User: The target is the ribonuclease VapC: MILLDTSLLIDCLTGPKRSAPAVRRAIEQGERIVLCTLVLYEWLRGPRTPAELLAQEALFPRNSALDFGPEEAATAARLYRAVPRSRGRELDLAIAATAISMDARLWTLNQEDFRDVPELHLESPH

The starting nanobody, numbered sequentially along its chain, is: EVQLLESGGGEVQPGGSLRLSCAASGFTFSRAGMSWYRQAPGKQREWVSVISTGGGTWYAESVKGRFTISRDNAKNTLYLQMSSLRAEDTAVYYCTSIHFYPGSRFDYTEYWGQGTLVTVKP

Predicted structure:
């Protein structure tokens, strides 16, 4: 299972779509690719077009988005205490906690934002 | 040939209602995503609402709770029910269709209608 963070989702579906080939290849190889509700929140609050919203729904349906529940909350709190400069990183740590809870590999363009998070399977699609 | 024809525009008082229609032809309507855009005089074109093939809907914040997008696949028609209209809703409204290429969810073509004018009187 691969969880896309917001940076990867944006780079996959908007503008030049530079990450689209890598995500397409993973889908074709049978990988399950999902969003979490926190990534969906960041996506939806941004400047999306109708076509981008429809592409996101067709590829990564909101009904398949991973929830942020009590287990994820406990994990995020543990991560908050474990990483340096955790203030201002609350949303990234919550996304990481969701990936950890679901045993998912996190795909991101912002490797440095997650490199110090323990237990996280961090990958680059490139 | 893809054709989209908007209708139902006109003049309305503040707080009033209008229903826009978009008659579609030249494609399998039920397999296309559909949207509404608008462009006020001197402003950038902005999206208003979108509806998926499965009936999922999204709205721009400025129209949420006042506008309702819907589709009738049997009549090949897209609708926009507008209520509680305000002066800032004055614009040309465009229907669009969104067509994903076979075998690709990443690549699509978008077609546009010619627009219908909505004027909310001061």

Advisor: All structures and binding effects here come from computation rather than measurement.

User: If M34W and W58E go into the binder, is the complex more or less stable?

Advisor: Far less stable, by prediction. In the starting template, W58 in CDR2 lies against target L53, E57 and R62, while M34 in CDR1 only grazes target L54. The mutant has no reliable pose. Glutamate may both remove a broad packing surface and repel target E57, but M34W could share the blame.

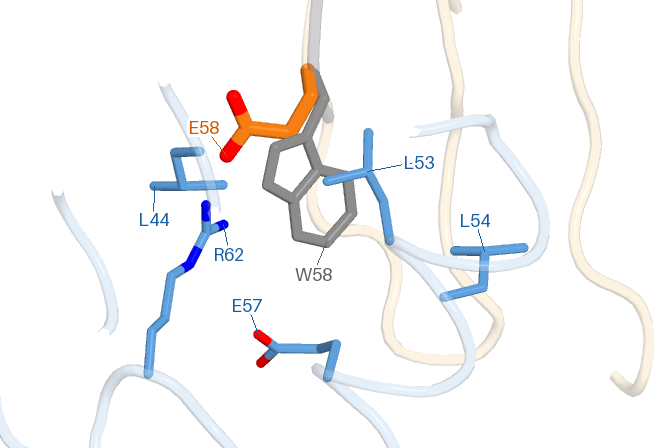
W58E is laid onto the template's pose, with the old side chain gray, the new one orange and target residues, including L53, E57 and R62, blue. Each close-up shows one of several predicted models, with close polar atoms joined by dashes; the text follows the consensus of the predictions, so the two can differ.

User: Do I98L and R105F make this a weaker binder?

Advisor: No, predicted binding is about the same, and the template stays. In CDR3, leucine at 98 keeps target A51 and L54 but loses P50. Binder R105 rests on target L59, whereas phenylalanine finds no steady partner. Binder W47 also loses target L53, and binder D107 loses its salt bridge to target R24. The contacts don't explain why these losses cost so little.

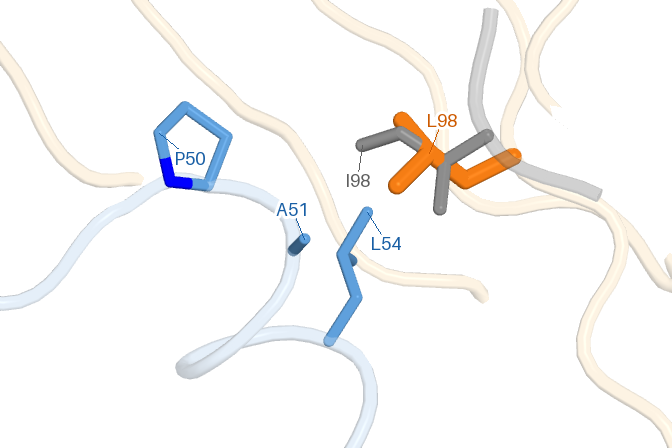
I98L is shown with target P50, A51 and L54.

User: Is it true, as my colleague thinks, that the S104Y, F106D mutant binds more poorly than the template?

Advisor: Yes, it is predicted to bind far more poorly. F106 in CDR3 nestles among target C12, L13, A20, V23, R24 and L59, while S104 only brushes target R24. The mutant cannot be placed with confidence. Burying a charged aspartate in that largely hydrophobic pocket is a likely cause, though the pair doesn't separate the two mutations.

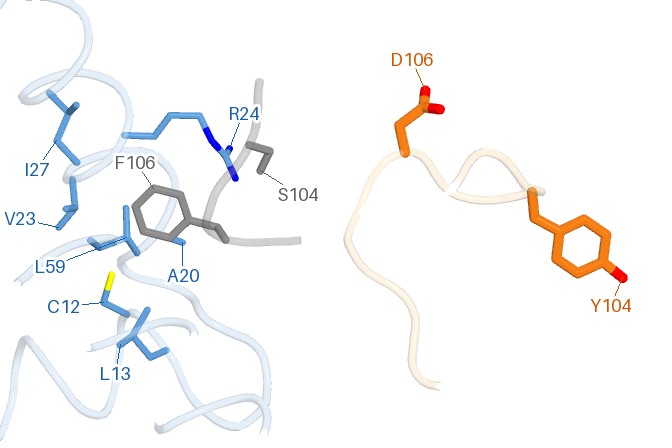
F106D and S104Y are laid onto the template's pose near target L13, V23, R24 and I27.

User: Should G33R and F106G go into the affinity-maturation round?

Advisor: No, they are expected to undermine binding severely. Glycine at 106 removes the ring that fills the target's pocket, and arginine adds bulk and charge where G33 in CDR1 skims target L54. Either could do harm, and no dependable pose emerges to show which.

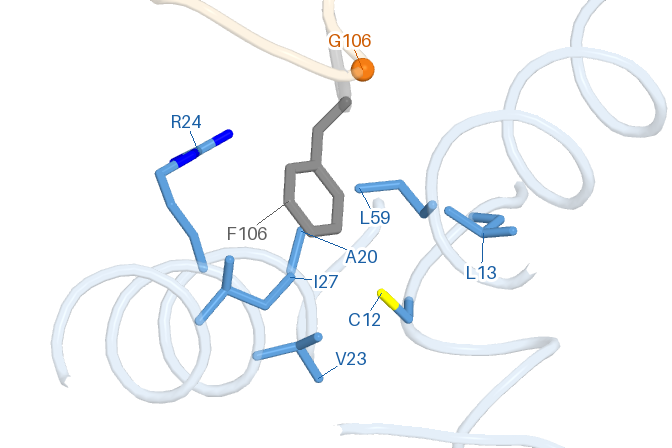
F106G is laid onto the template's pose among target L13, A20, V23 and L59.

User: Which better describes the D107W, Y108Q mutant: stronger than the template, or weaker?

Advisor: Much weaker, as modelled. In the template's CDR3, D107 pairs with the positive charge of target R24, and Y108 leans on target A51. The new contacts are uncertain, but tryptophan cannot form a salt bridge and glutamine lacks tyrosine's flat ring, so both may contribute.

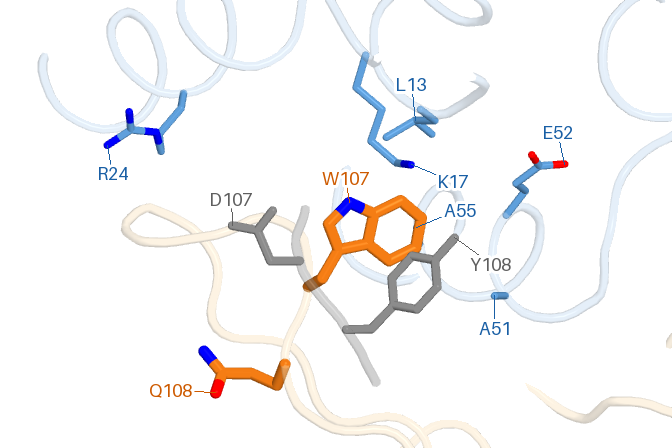
D107W and Y108Q are shown with target K17, R24, A51 and E52.

User: Is S52H with Y108I neutral as far as binding goes?

Advisor: No, it is predicted to be detrimental. S52 in CDR2 sits just at the edge of target L54, where histidine may be too large. Branched isoleucine may also cover target A51 less well than binder Y108 does. Without a trustworthy pose, both remain inferences.

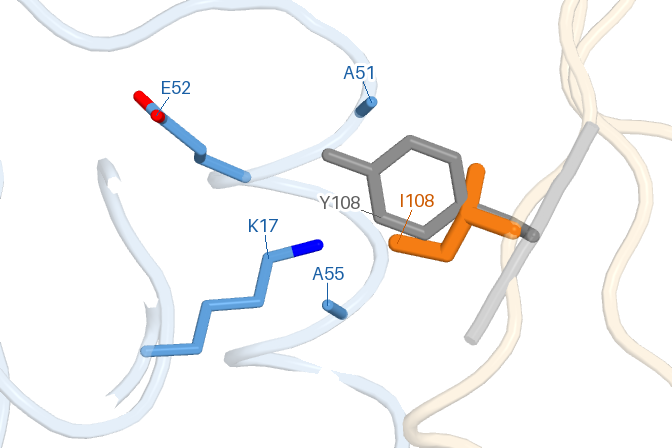
Y108I is shown with target K17, A51, E52 and A55.

User: With F100Y and S104T, is the complex more or less stable?

Advisor: Less stable, according to the prediction. F100 in CDR3 presses against target L54 and A55, and S104 has only a glancing contact with target R24. The mutations add just a hydroxyl and a methyl, yet the pose becomes uncertain. The hydroxyl may suit that nonpolar patch poorly, though threonine's part is unknown.

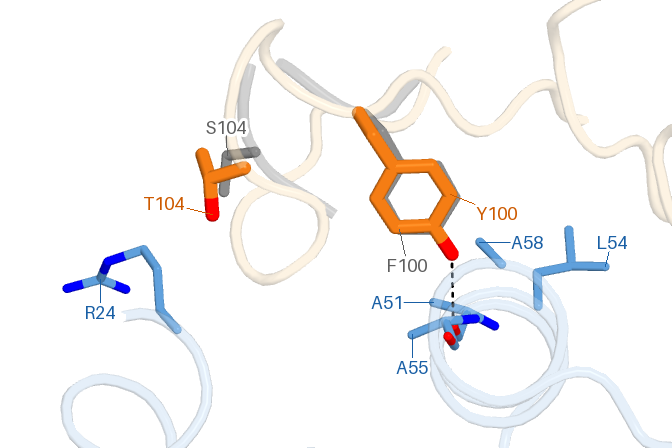
F100Y and S104T are shown with target R24, L54 and A55.

User: Do W58Y and I98F weaken the binder?

Advisor: No, predicted binding is stronger, and this mutant becomes the template. Tyrosine at 58 keeps target L53, reaches L44, and hydrogen-bonds to E57 and R62, which tryptophan only rests against. Phenylalanine at 98 meets target P50, A51 and L54, just as isoleucine does. The new hydrogen bonds or fuller packing at 98 could explain the gain, which comes despite losing the salt bridge from binder D107 to target R24.

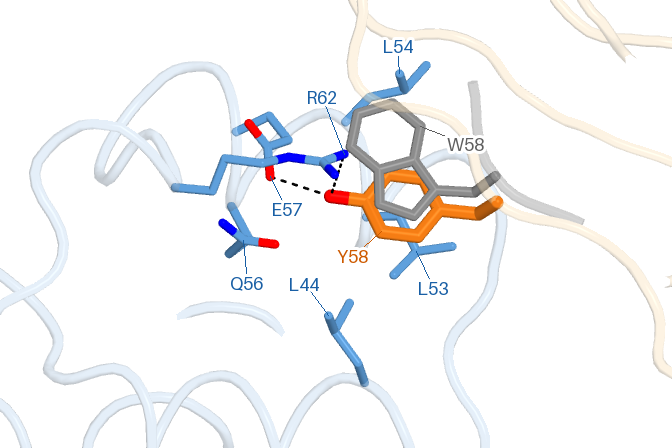
W58Y is shown with target L44, L53, E57 and R62.

User: My colleague thinks G56V with Y58W binds more poorly than this template. What is your opinion?

Advisor: It is predicted to bind more strongly, so both mutations are carried forward. G56 in CDR2 has no steady contact, but valine there packs against target E57 and R62, probably along their hydrocarbon stems. Tryptophan at 58 lies on target L53 and E57, giving up tyrosine's hydrogen bonds and its contact with target L44. The added valine surface plausibly outweighs those losses, although its effect isn't isolated.

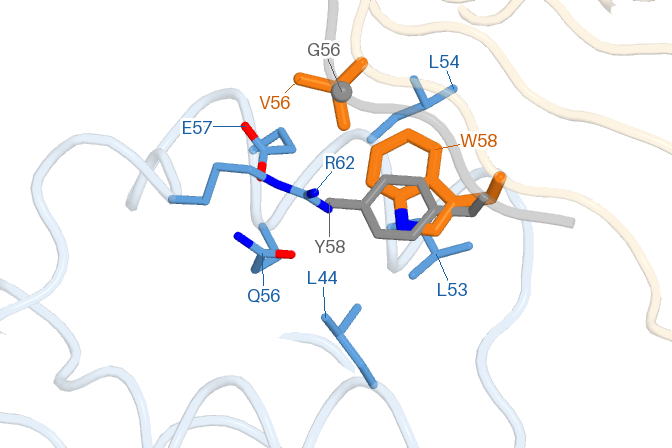
Y58W and G56V are shown with target L44, L53, E57 and R62.

User: Do F98K and F106V belong in the affinity-maturation round?

Advisor: No, computed binding falls sharply, and no clear pose remains. Lysine would bring a charge to where binder F98 meets the nonpolar target residues P50, A51 and L54. Valine at 106 is still hydrophobic, but probably too short to fill the pocket as phenylalanine does.

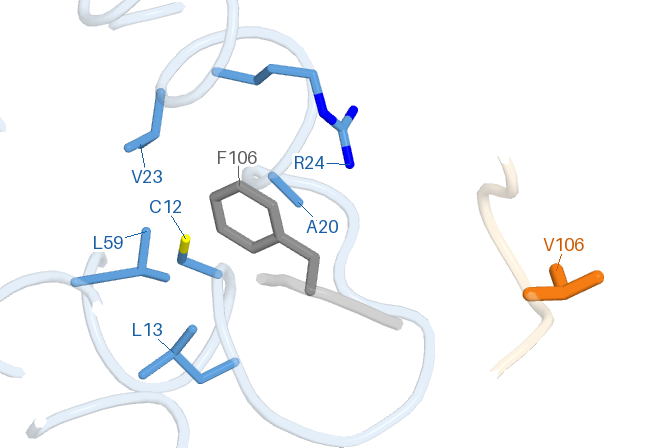
F106V is laid onto the template's pose among target C12, L13, V23 and L59.

User: Is the S35W, F100W mutant a stronger binder than the template, or a weaker one?

Advisor: A far weaker one, by prediction. S35 in CDR1 fits against target P50, and binder F100 against target L54 and A55. Both already reach the target, so larger side chains may push the surfaces apart. The modelled complex is too uncertain to confirm that.

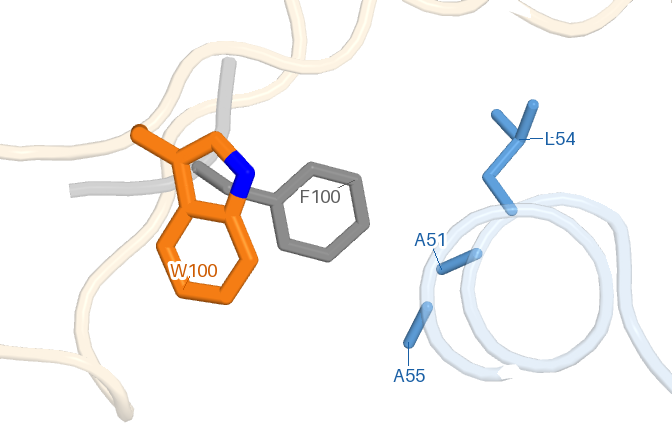
F100W is laid onto the template's pose beside target A51, L54 and A55.

User: Is S52M with D107Q a neutral change?

Advisor: No, it is expected to be very detrimental. In this template, S52 hardly reaches target L54 and D107 hardly reaches target R24, and the mutant has no reliable pose, so contacts explain little. Both histidine and methionine at 52 appear in poorer mutants, which may mean that space there is tight.

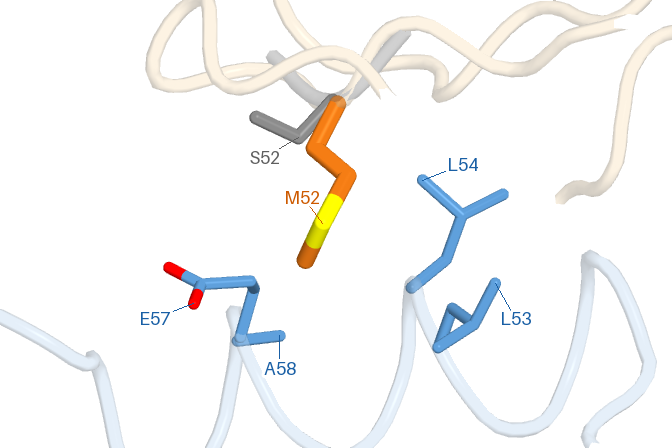
S52M is laid onto the template's pose near target L53, L54, E57 and A58.

User: If I51V and W58L go in, does the complex gain or lose stability?

Advisor: It loses a great deal of predicted stability. Binder W58 covers target L53 and E57, while I51 in CDR2 only grazes target L54. The mutant's placement is unresolved. Leucine may be unable to replace the aromatic face that tryptophan or tyrosine offers, and shortening I51 could loosen the loop's support.

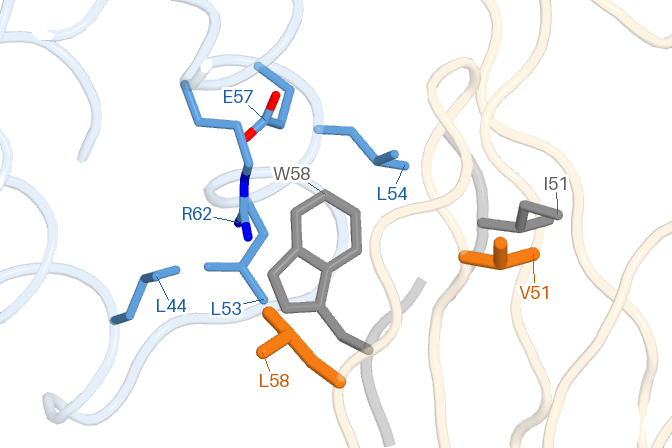
W58L and I51V are shown with target L53, L54 and E57.

User: Do F98I and S104Y make this a weaker binder?

Advisor: No, a stronger one in the prediction, and it becomes the template. Isoleucine at 98 keeps target P50, A51 and L54. Where serine at 104 merely brushes target R24, tyrosine lies across R24, I27 and E28, and binder W58 also picks up target L54. The ring's wider coverage of the target helix is a plausible source of the gain, though F98I may help. It also suggests that F106D is the main problem in the earlier pairing with S104Y.

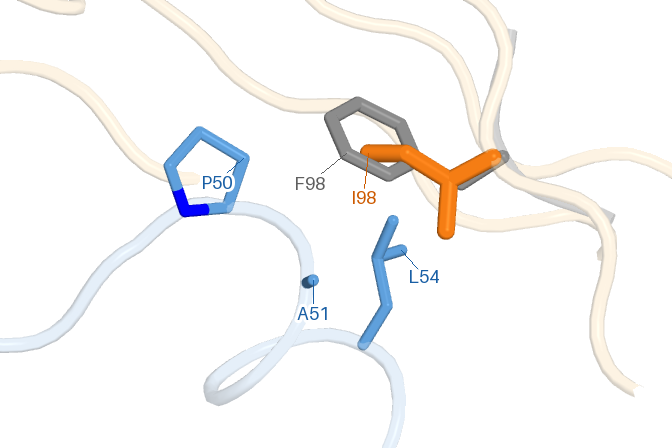
F98I is shown with target P50, A51 and L54.

User: My colleague expects V50F with R105W to bind more poorly than the template. Do you agree?

Advisor: Yes, modelled binding is far poorer. V50 in CDR2 sits against target P50 and L54, and R105 in CDR3 now rests on target A58. Phenylalanine may overcrowd the middle of the interface, while tryptophan replaces a flexible, charged side chain with a rigid one. No convincing pose separates these possibilities.

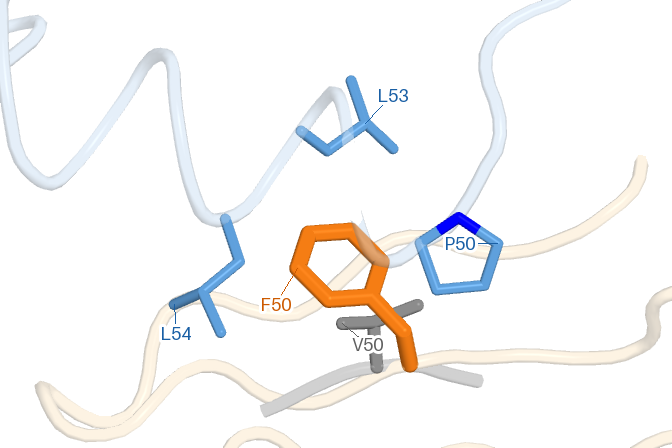
V50F is shown with target P50, L53 and L54.

User: Should G33Q and Y108W go forward for affinity maturation?

Advisor: No, they are predicted to weaken binding greatly. Binder G33 skims target L54, and binder Y108 leans on target A51. Both mutations add bulk beside the same target helix, so crowding is possible, but the new contacts cannot be assigned.

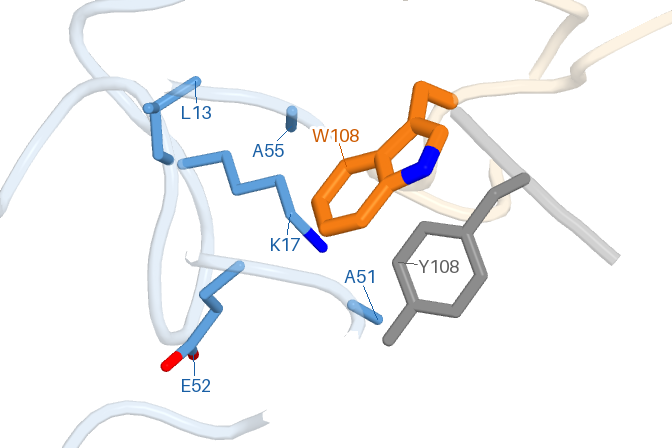
Y108W is shown with target K17, A51, E52 and A55.

User: Which describes G33Y with W58M: stronger than the template, or weaker?

Advisor: Far weaker, as computed, so the template stays. Binder W58 now spans target L53, L54 and E57, which slender methionine probably cannot match. Tyrosine at 33, like arginine and glutamine, may not fit beside target L54. The pose is again uncertain, and neither mutation can be singled out.

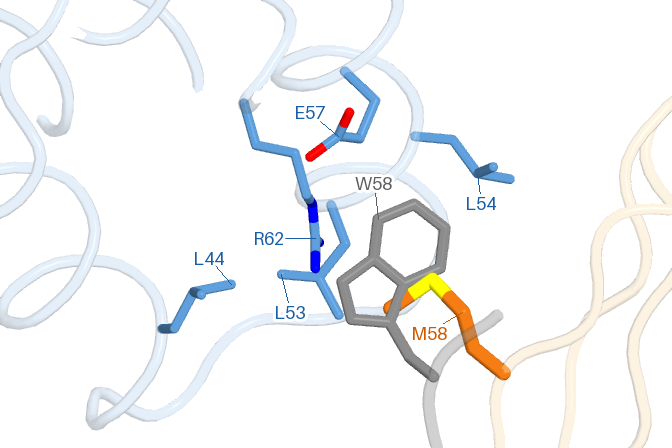
W58M is shown with target L53, L54, E57 and R62.

User: Which design is best overall, and what does this target want from a binder?

Advisor: The best is the current template: EVQLLESGGGEVQPGGSLRLSCAASGFTFSRAGMSWYRQAPGKQREWVSVISTGGVTWYAESVKGRFTISRDNAKNTLYLQMSSLRAEDTAVYYCTSIHFYPGYRFDYTEYWGQGTLVTVKP

It differs from the start by G56V and S104Y, since positions 58 and 98 return to their starting residues. It is predicted to bind far better than the start, with a confidently modelled interface.

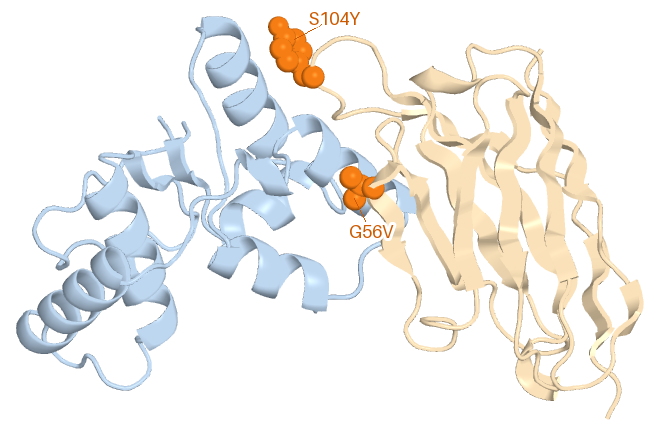
The whole final complex shows the target in pale blue and the binder in pale orange, with G56V and S104Y as orange spheres.

The predictions favor close, mostly hydrophobic packing on the target's helices. Binder S35, Y37, W47, V50 and I98 gather around target P50, with W47 also hydrogen-bonding to the backbone of target R48. Binder F100 and Y108 continue the cover over target A51, L54 and A55. Position 58 does best with tryptophan or tyrosine, 98 accepts isoleucine, leucine or phenylalanine, and 106 favors phenylalanine in the pocket around target L13, V23 and L59.

At the edges, the predictions favor valine at 56 against target E57 and R62, and tyrosine at 104 against target R24, I27 and E28. The salt bridge from binder D107 appears dispensable.

They disfavor mutants that shrink F106, remove the ring at 58, put charge at 58, 98 or 106, replace F100 or Y108, or add bulk at binder positions 33, 35, 50 or 52. Because the mutations come in pairs, each of these preferences is an inference, firmest where several mutants agree.